Substitutions in a nanobody directed against the sulfurtransferase GlpE

The starting design was a nanobody modelled against the thiosulfate sulfurtransferase GlpE from Thalassolituus, with its three binding loops, CDR1, CDR2 and CDR3, laid across a surface of short helices and loops. All structures and binding outcomes described here were computed, and none was measured. Residues are numbered sequentially along each chain, without an antibody numbering scheme.

Target sequence: MSFECINIAEAKTLLEENEVRIADIRDAMSFNENHMKDAVNVNNENLPEFLQNTPRDTPLIVCCYHGNSSKQAAQFFAEQGYTRVFSLDGGFEMWKMAVPELCVR

Starting nanobody sequence: QVQLVESGGGSVQAGGSLRLSCAASGRISSSYAMAWFRQAPGKERENVAVIFSVGGLTYYAESVKGRFTISRDNAKNTVYLQMNSLKPEDTAVYYCAALKSGPFGPDKPREDDYWGQGTQVTVSS

Predicted complex (target, then binder):
């Protein structure tokens, strides 16, 4: 079981073509300040609920600050049985510069 | 403030085993995952294993999977790393961490995480 890395263009296409869940693993303050539209802030406290409520066949984009820790998180989700797991290259920092229209407070 | 103190490091020949311990000086909230990281000379610190606060969920770096086991004794406020089949490339300073929002390694420093001082593990061939 493994994940894929995707760039911003690939992520936009995925979002256009699918019902995608976005797991943002950044700290709550950064998430609340600005995040990808429809993202869920996933942390250690709500992780069990997220796993219970997100079907394993759901396409899952994992987002961190710069795209590094999201790779480890994506591998973890793949090991939990998610079949379509993606790590966002460049993280939210690149996303907010490239696709500000899909960012929300 | 919680302090994390690692112990159990040392020198061992390849193929050997060591058990690291991380004792916390106080209560660690269930909102934290406990983790082991390591840093070899000239390399960046890397995540080795994570144990989450709920459900007994664990994560292991690919390089240690099947050889290392993370576990927790809540009564003792202690986290363990059992290291079997050790290789020279496992030589590093091992750090215990309590991580709140970014359990898989920090993209940036976080003030609400706790780190131990580290314990040296040396594996000779």
């Amino acid at each position: 079981m493994s994940f894929e890395c995707i760039n911003i263009a690939e992520a936009k296409t995925l979002l256009e073509e699918n019902e995608v869940r976005i797991a943002d693993i950044r700290d709550a303050m950064s998430f609340n300040e600005n995040h990808m539209k429809d993202a869920v802030n996933v942390n250690n406290e709500n992780l069990p609920e997220f796993l219970q409520n997100t079907p394993r066949d759901t396409p899952l984009i994992v987002c961190c600050y710069h795209g590094n820790s999201s790779k480890q998180a994506a591998q973890f989700f793949a090991e939990q049985g998610y079949t379509r797991v993606f790590s966002l290259d460049g993280g939210f920092e690149m996303w907010k510069m490239a696709v500000p229209e899909l960012c929300v407070r | 403030q919680v302090q994390l103190v690692e112990s159990g490091g040392g020198s061992v020949q390849a193929g050997g085993s060591l058990r690291l311990s991380c004792a916390a000086s106080g209560r660690i909230s269930s909102s934290y995952a406990m983790a082991w990281f390591r840093q070899a000379p000239g390399k960046e610190r890397e995540n080795v294993a994570v144990i989450f606060s709920v459900g007994g969920l664990t994560y292991y770096a690919e390089s240690v999977k099947g050889r290392f086991t993370i576990s927790r004794d809540n009564a003792k406020n202690t986290v363990y790393l059992q290291m079997n089949s050790l290789k020279p490339e496992d030589t590093a300073v091992y750090y215990c961490a309590a991580l709140k929002s970014g359990p898989f390694g920090p993209d940036k420093p976080r003030e609400d995480d706790y780190w131990g001082q580290g314990t040296q593990v040396t594996v000779s061939s």

The nanobody's F52, Y59 and F104 gathered around target F76, with F52 also reaching target L47 and V54 resting on target P48. Target N44 lay against the nanobody's A33 and P103 and formed hydrogen bonds with the backbone of L99 and K100. Further along CDR3, D107 and K108 met the region around target Y65. Salt bridges joined the nanobody's R110 to target D27 and its framework residue K65 to target E79.

The first design carried Y59F in CDR2 and was predicted to bind on par with the starting design. The tyrosine had rested against target F76, and the phenylalanine kept that contact while also meeting target Q72 and Q75. Elsewhere, the nanobody's D107 lost its hydrogen bond to the backbone of target S69. The tyrosine hydroxyl appeared to matter little, and the starting design remained the running best.

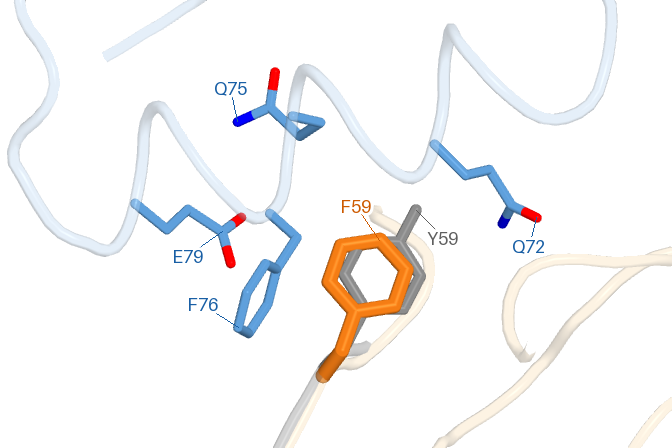
Y59F beside target Q72, Q75, F76 and E79, with the old side chain in gray, the new one in orange and the target's residues in blue. The close-ups each come from a single predicted structure, whose polar contacts are dashed; the text follows the consensus of the predictions, so the two can differ.

S31G, in CDR1, was probably a neutral change, according to the prediction. Serine only grazed target N44 and E45, and glycine did the same. With so little contact to lose, removing the side chain seemed to cost nothing, and the substitution was not kept.

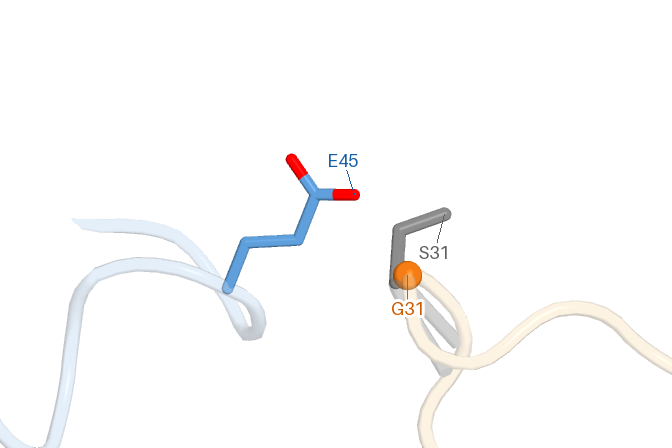
S31G near target E45.

F52Y/F104Y made predicted binding far weaker. In CDR2, F52 had lain against target L47 and F76, while in CDR3, F104 had lain against target Q72, A73 and F76. The variant could not be placed reliably on the target, so its contacts were unknown. Each substitution added a hydroxyl, which is costly to bury without a hydrogen-bonding partner, but this design could not separate their effects.

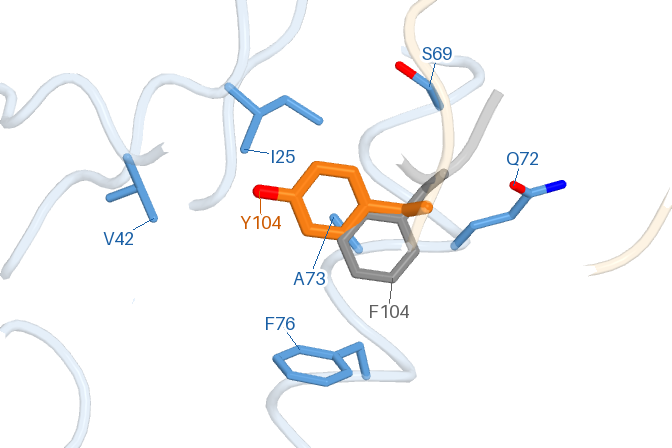
The F104Y substitution with target I25, V42, S69, Q72, A73 and F76.

The F104S variant was expected to bind far more weakly than the running best. It too lacked a dependable binding pose, and here a single substitution was responsible. A small, polar serine presumably could not cover the surface of target Q72, A73 and F76 as the phenyl ring had.

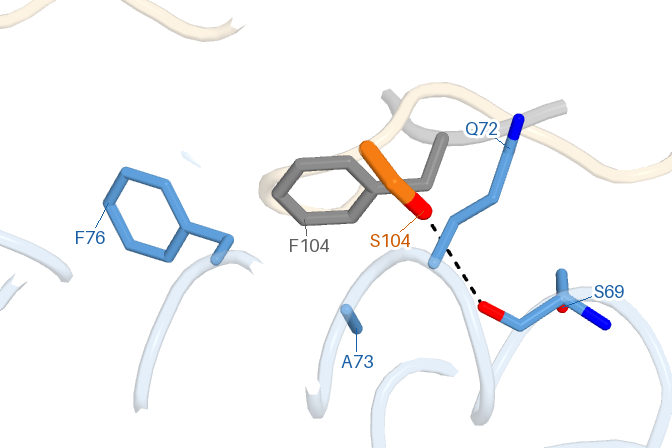
F104S with target S69, Q72, A73 and F76.

Y32T/F104I was modelled as a much poorer binder. Y32 in CDR1 had only brushed target N44, whereas F104 had been well seated. No reliable complex emerged. Isoleucine is hydrophobic, but its branched shape may have been a poor replacement for a flat ring. Y32T could also have contributed, for example by altering CDR1, and the starting design again stayed in place.

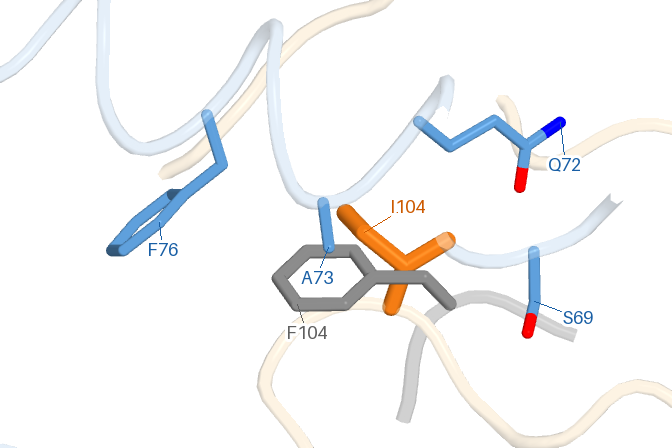
The F104I substitution with target S69, Q72, A73 and F76.

P103L, in CDR3, made predicted binding far stronger. Proline had rested against target N44. Leucine instead lay against target I25 and N43 and formed a backbone-to-backbone hydrogen bond with I25. Replacing proline frees a backbone NH and relaxes the constraint on a loop, which may have let the nanobody settle differently.

The changes extended well beyond that residue. The backbones of the nanobody's S30, Y32 and S53 gained hydrogen bonds to target N44, while L99 lost its own, and D107 lost its bonds to the backbone of target H66 and S69. The benefit plausibly came in part from this reorganization around N44. P103L became the running best.

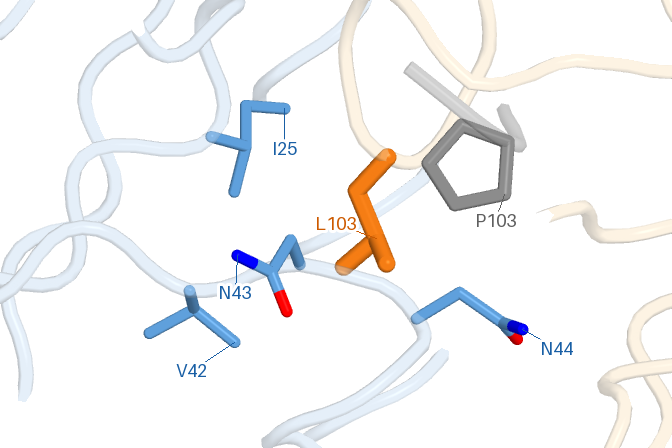
P103L with target I25, V42, N43 and N44.

With F104Y added to that design, binding was expected to fall far below the running best. The contacts of the phenylalanine with target Q72, A73 and F76 gave way to an uncertain pose. This isolated one half of the earlier F52Y/F104Y pair and showed that one hydroxyl at position 104 was enough to upset the modelled complex. The site probably had neither room nor a polar partner for it.

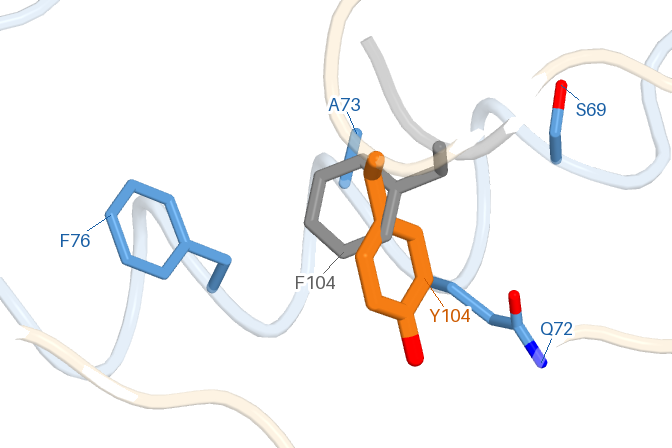
F104Y with target S69, Q72, A73 and F76.

V54T/G55P, in CDR2, was predicted to be a better binder. Threonine, similar in shape to valine, kept the contact with target P48, and neither glycine nor proline at position 55 touched the target consistently. Elsewhere in the nanobody, K100 gained a backbone-to-backbone hydrogen bond with target N44, and K108 settled against target Y65. L103 gave up its contacts with target I25 and moved against N44, while S31 lost contact with target E45.

The contacts at the substituted positions did not explain the gain. Proline may have stiffened the turn in a useful shape, but neither substitution was tested alone. Both joined the running best.

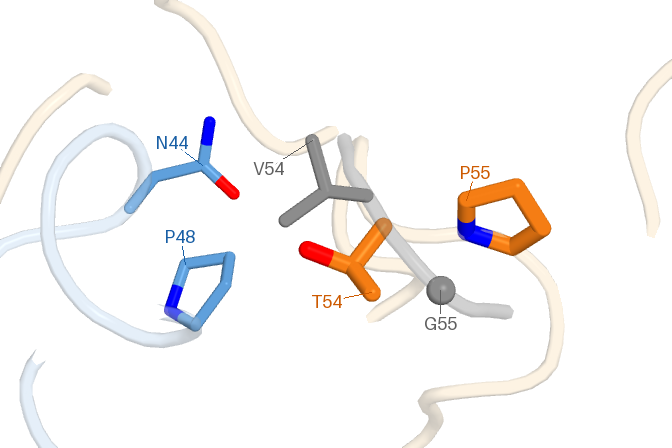
V54T/G55P near target N44 and P48.

L103Y strengthened predicted binding. Where leucine had rested on target N44, tyrosine lay against both N43 and N44 and formed a hydrogen bond to the backbone of N44. The nanobody's Y59 also gained contact with target Q75, while T54 left target P48. A broad ring with a polar tip seemed well suited to a surface of asparagines, and Y103 was carried forward in the new running best.

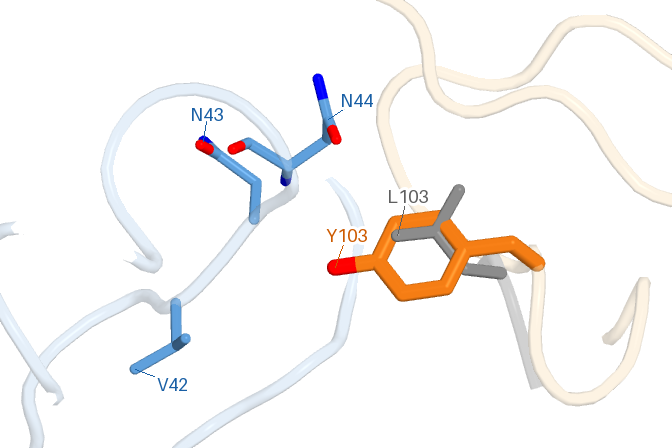
L103Y with target V42, N43 and N44.

The Y103I variant was expected to bind more weakly than the running best. Isoleucine still touched target N44 but lost both the contact with N43 and the hydrogen bond. The nanobody's T54 returned to target P48, and Y59 withdrew from target Q75. This near reversal of the preceding changes suggested that hydrophobic bulk alone could not replace tyrosine's reach and hydrogen bonding.

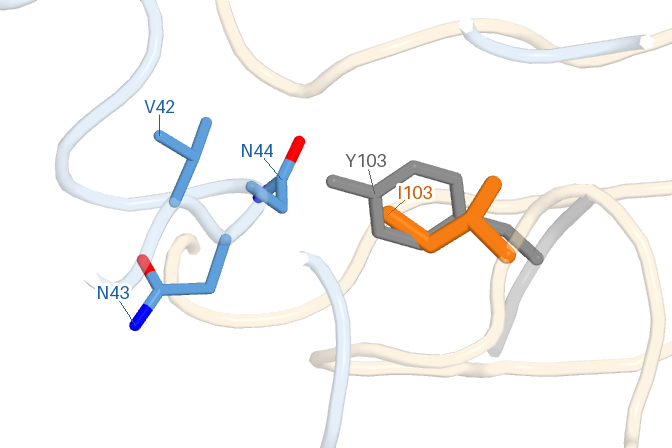
Y103I with target V42, N43 and N44.

L57F/S101R was, by prediction, a far worse binder. L57 in CDR2 had rested against target L47, and S101 in CDR3 had only skirted target I25, R26 and D27. The variant found no trustworthy pose. Both replacements were larger and might have crowded the interface, and the arginine could have met repulsion from R26 as well as attraction from D27. The loss could not be assigned to either one.

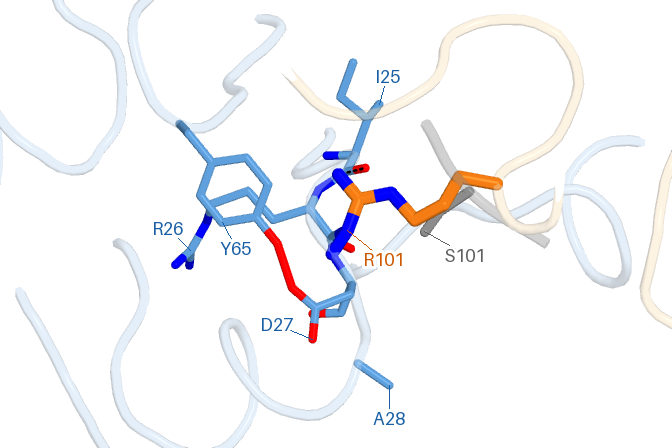
The S101R substitution with target I25, R26, D27, A28 and Y65.

S31G/Y103L weakened binding in the model. By this stage S31 formed a backbone hydrogen bond to target N44 and lay against E45, whereas glycine made only glancing contact with N44. Leucine at position 103 touched target I25, N43 and N44 and bonded to the I25 backbone, but lacked tyrosine's bond to N44. Hydrogen bonds were also lost from the nanobody's K100 to target N44, from D107 to target S69 and from K108 to target S30.

The outcome agreed with the earlier preference for tyrosine over leucine. S31G may have added to the loss, since its neutral result had come from a design in which serine contributed little.

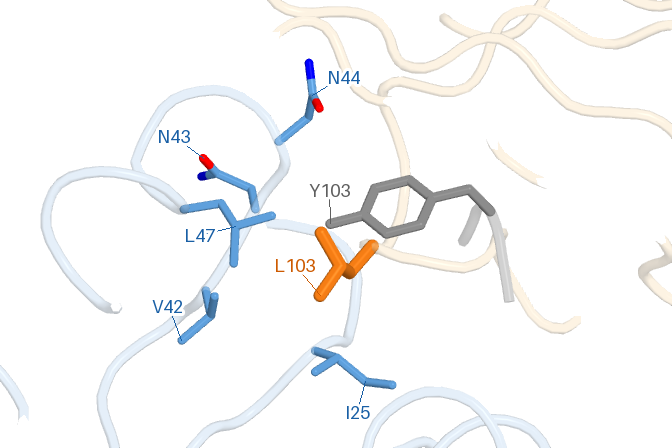
The Y103L substitution with target I25, V42, N43, N44 and L47, shown with the old binder laid onto the new pose.

Weaker binding than the running best was also expected for S53N in CDR2. Serine had formed hydrogen bonds to target N44 through both its backbone and its side chain, but asparagine scarcely reached that residue. Although asparagine is a capable hydrogen-bonding partner, it was probably too large to preserve the close geometry that serine allowed.

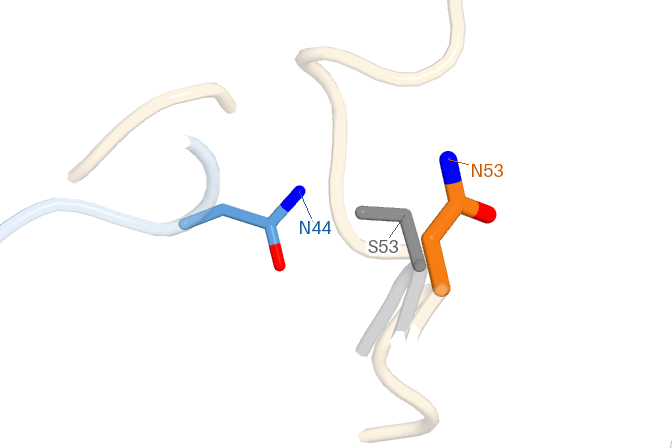
S53N beside target N44.

K108E, in CDR3, was computed to be a poorer binder. Lysine had lain along target Y65 and donated a hydrogen bond to target S30. The shorter glutamate lost that bond and retained only marginal contact with Y65. Its negative charge may also have been unwelcome near target D27.

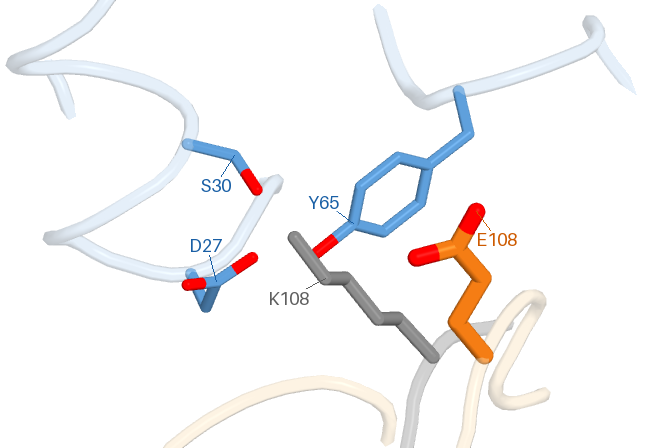
K108E with target D27, S30 and Y65.

Y59L/F104L made predicted binding far weaker. Y59 had covered target Q72, Q75 and F76, and F104 had covered Q72, A73 and F76. With both rings replaced, no dependable complex was obtained. Leucines probably could not reproduce their broad contact with this helix. The result fitted the sensitivity of position 104, although it left the separate effect of Y59L unknown.

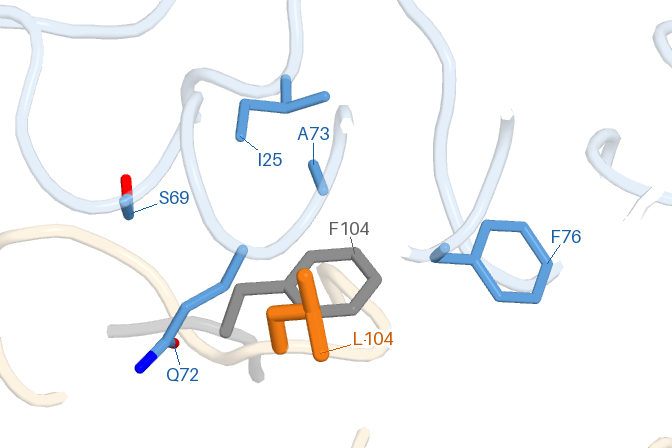
The F104L substitution with target I25, S69, Q72, A73 and F76.

Y59F, now made in the running best, was expected to bind about as well as that design. Phenylalanine met the same target residues as tyrosine, namely Q72, Q75 and F76. The hydroxyl thus appeared dispensable in two different backgrounds, and with no gain from removing it, tyrosine was retained.

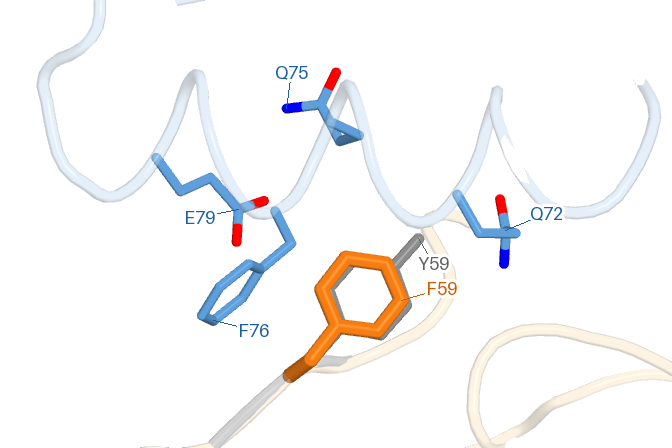
Y59F with target Q72, Q75, F76 and E79.

L57Y was predicted to be a much worse binder. Leucine had rested against target L47, whereas tyrosine met target L51 and Q80 instead. The nanobody's T54 regained contact with target P48, but K100 lost its backbone hydrogen bond with target N44. The larger ring apparently could not occupy leucine's place, and its new contacts did not compensate. Poor accommodation of a ring here might also have contributed to the L57F/S101R result.

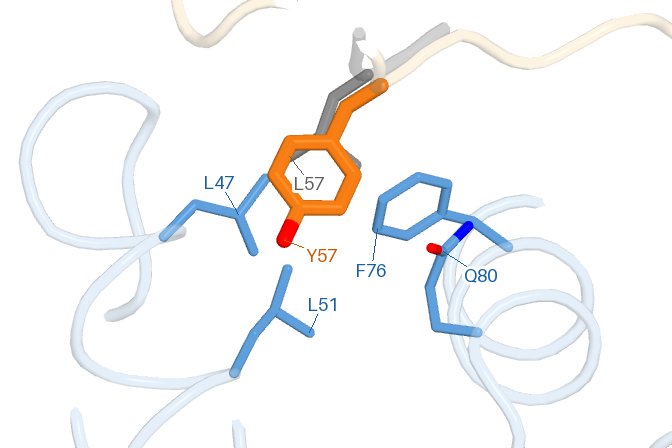
L57Y with target L47, L51, F76 and Q80.

The best design overall therefore carried V54T/G55P/P103Y relative to the start. It was predicted to bind far more strongly than the starting nanobody, and its interface was modelled with confidence.

Final nanobody sequence: QVQLVESGGGSVQAGGSLRLSCAASGRISSSYAMAWFRQAPGKERENVAVIFSTPGLTYYAESVKGRFTISRDNAKNTVYLQMNSLKPEDTAVYYCAALKSGYFGPDKPREDDYWGQGTQVTVSS

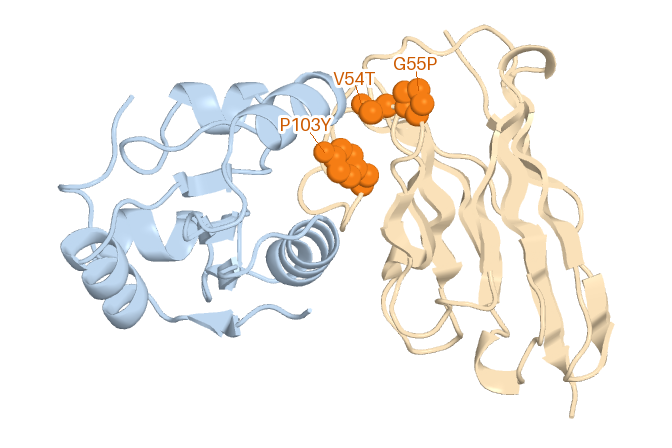
The whole final complex, with the target in pale blue, the nanobody in pale orange and the side chains that differ from the start as orange spheres.

Taken together, the predictions favored a binder that surrounded target N44 with hydrogen bonds. The backbones of the nanobody's S30, S31, Y32, S53 and K100 supplied these, along with the side chains of S53 and Y103. Position 53 favored a small serine over asparagine. Position 103 did best with tyrosine, which outperformed leucine and isoleucine, while leucine in turn far outperformed proline. The T54/P55 pair was favored for reasons that remained unclear.

Around target F76, the predictions favored aromatic rings. Phenylalanine at nanobody position 104 appeared especially important, since every design that replaced it fared far worse, including those with serine or tyrosine alone. Position 59 accepted either tyrosine or phenylalanine. F52 bridged target L47 and F76 but was never varied alone, and position 57 favored leucine against L47 over a bulky tyrosine.

At the polar edge, the predictions favored lysine at nanobody position 108, beside target S30 and Y65. The contacts of D107 with target Y65 and S69, and the salt bridges from R110 to target D27 and from K65 to target E79, were present in the final design but were not tested by substitution. The changes to avoid were replacing F104, enlarging positions 53 or 57, returning to an aliphatic side chain at 103 and reversing the charge at 108.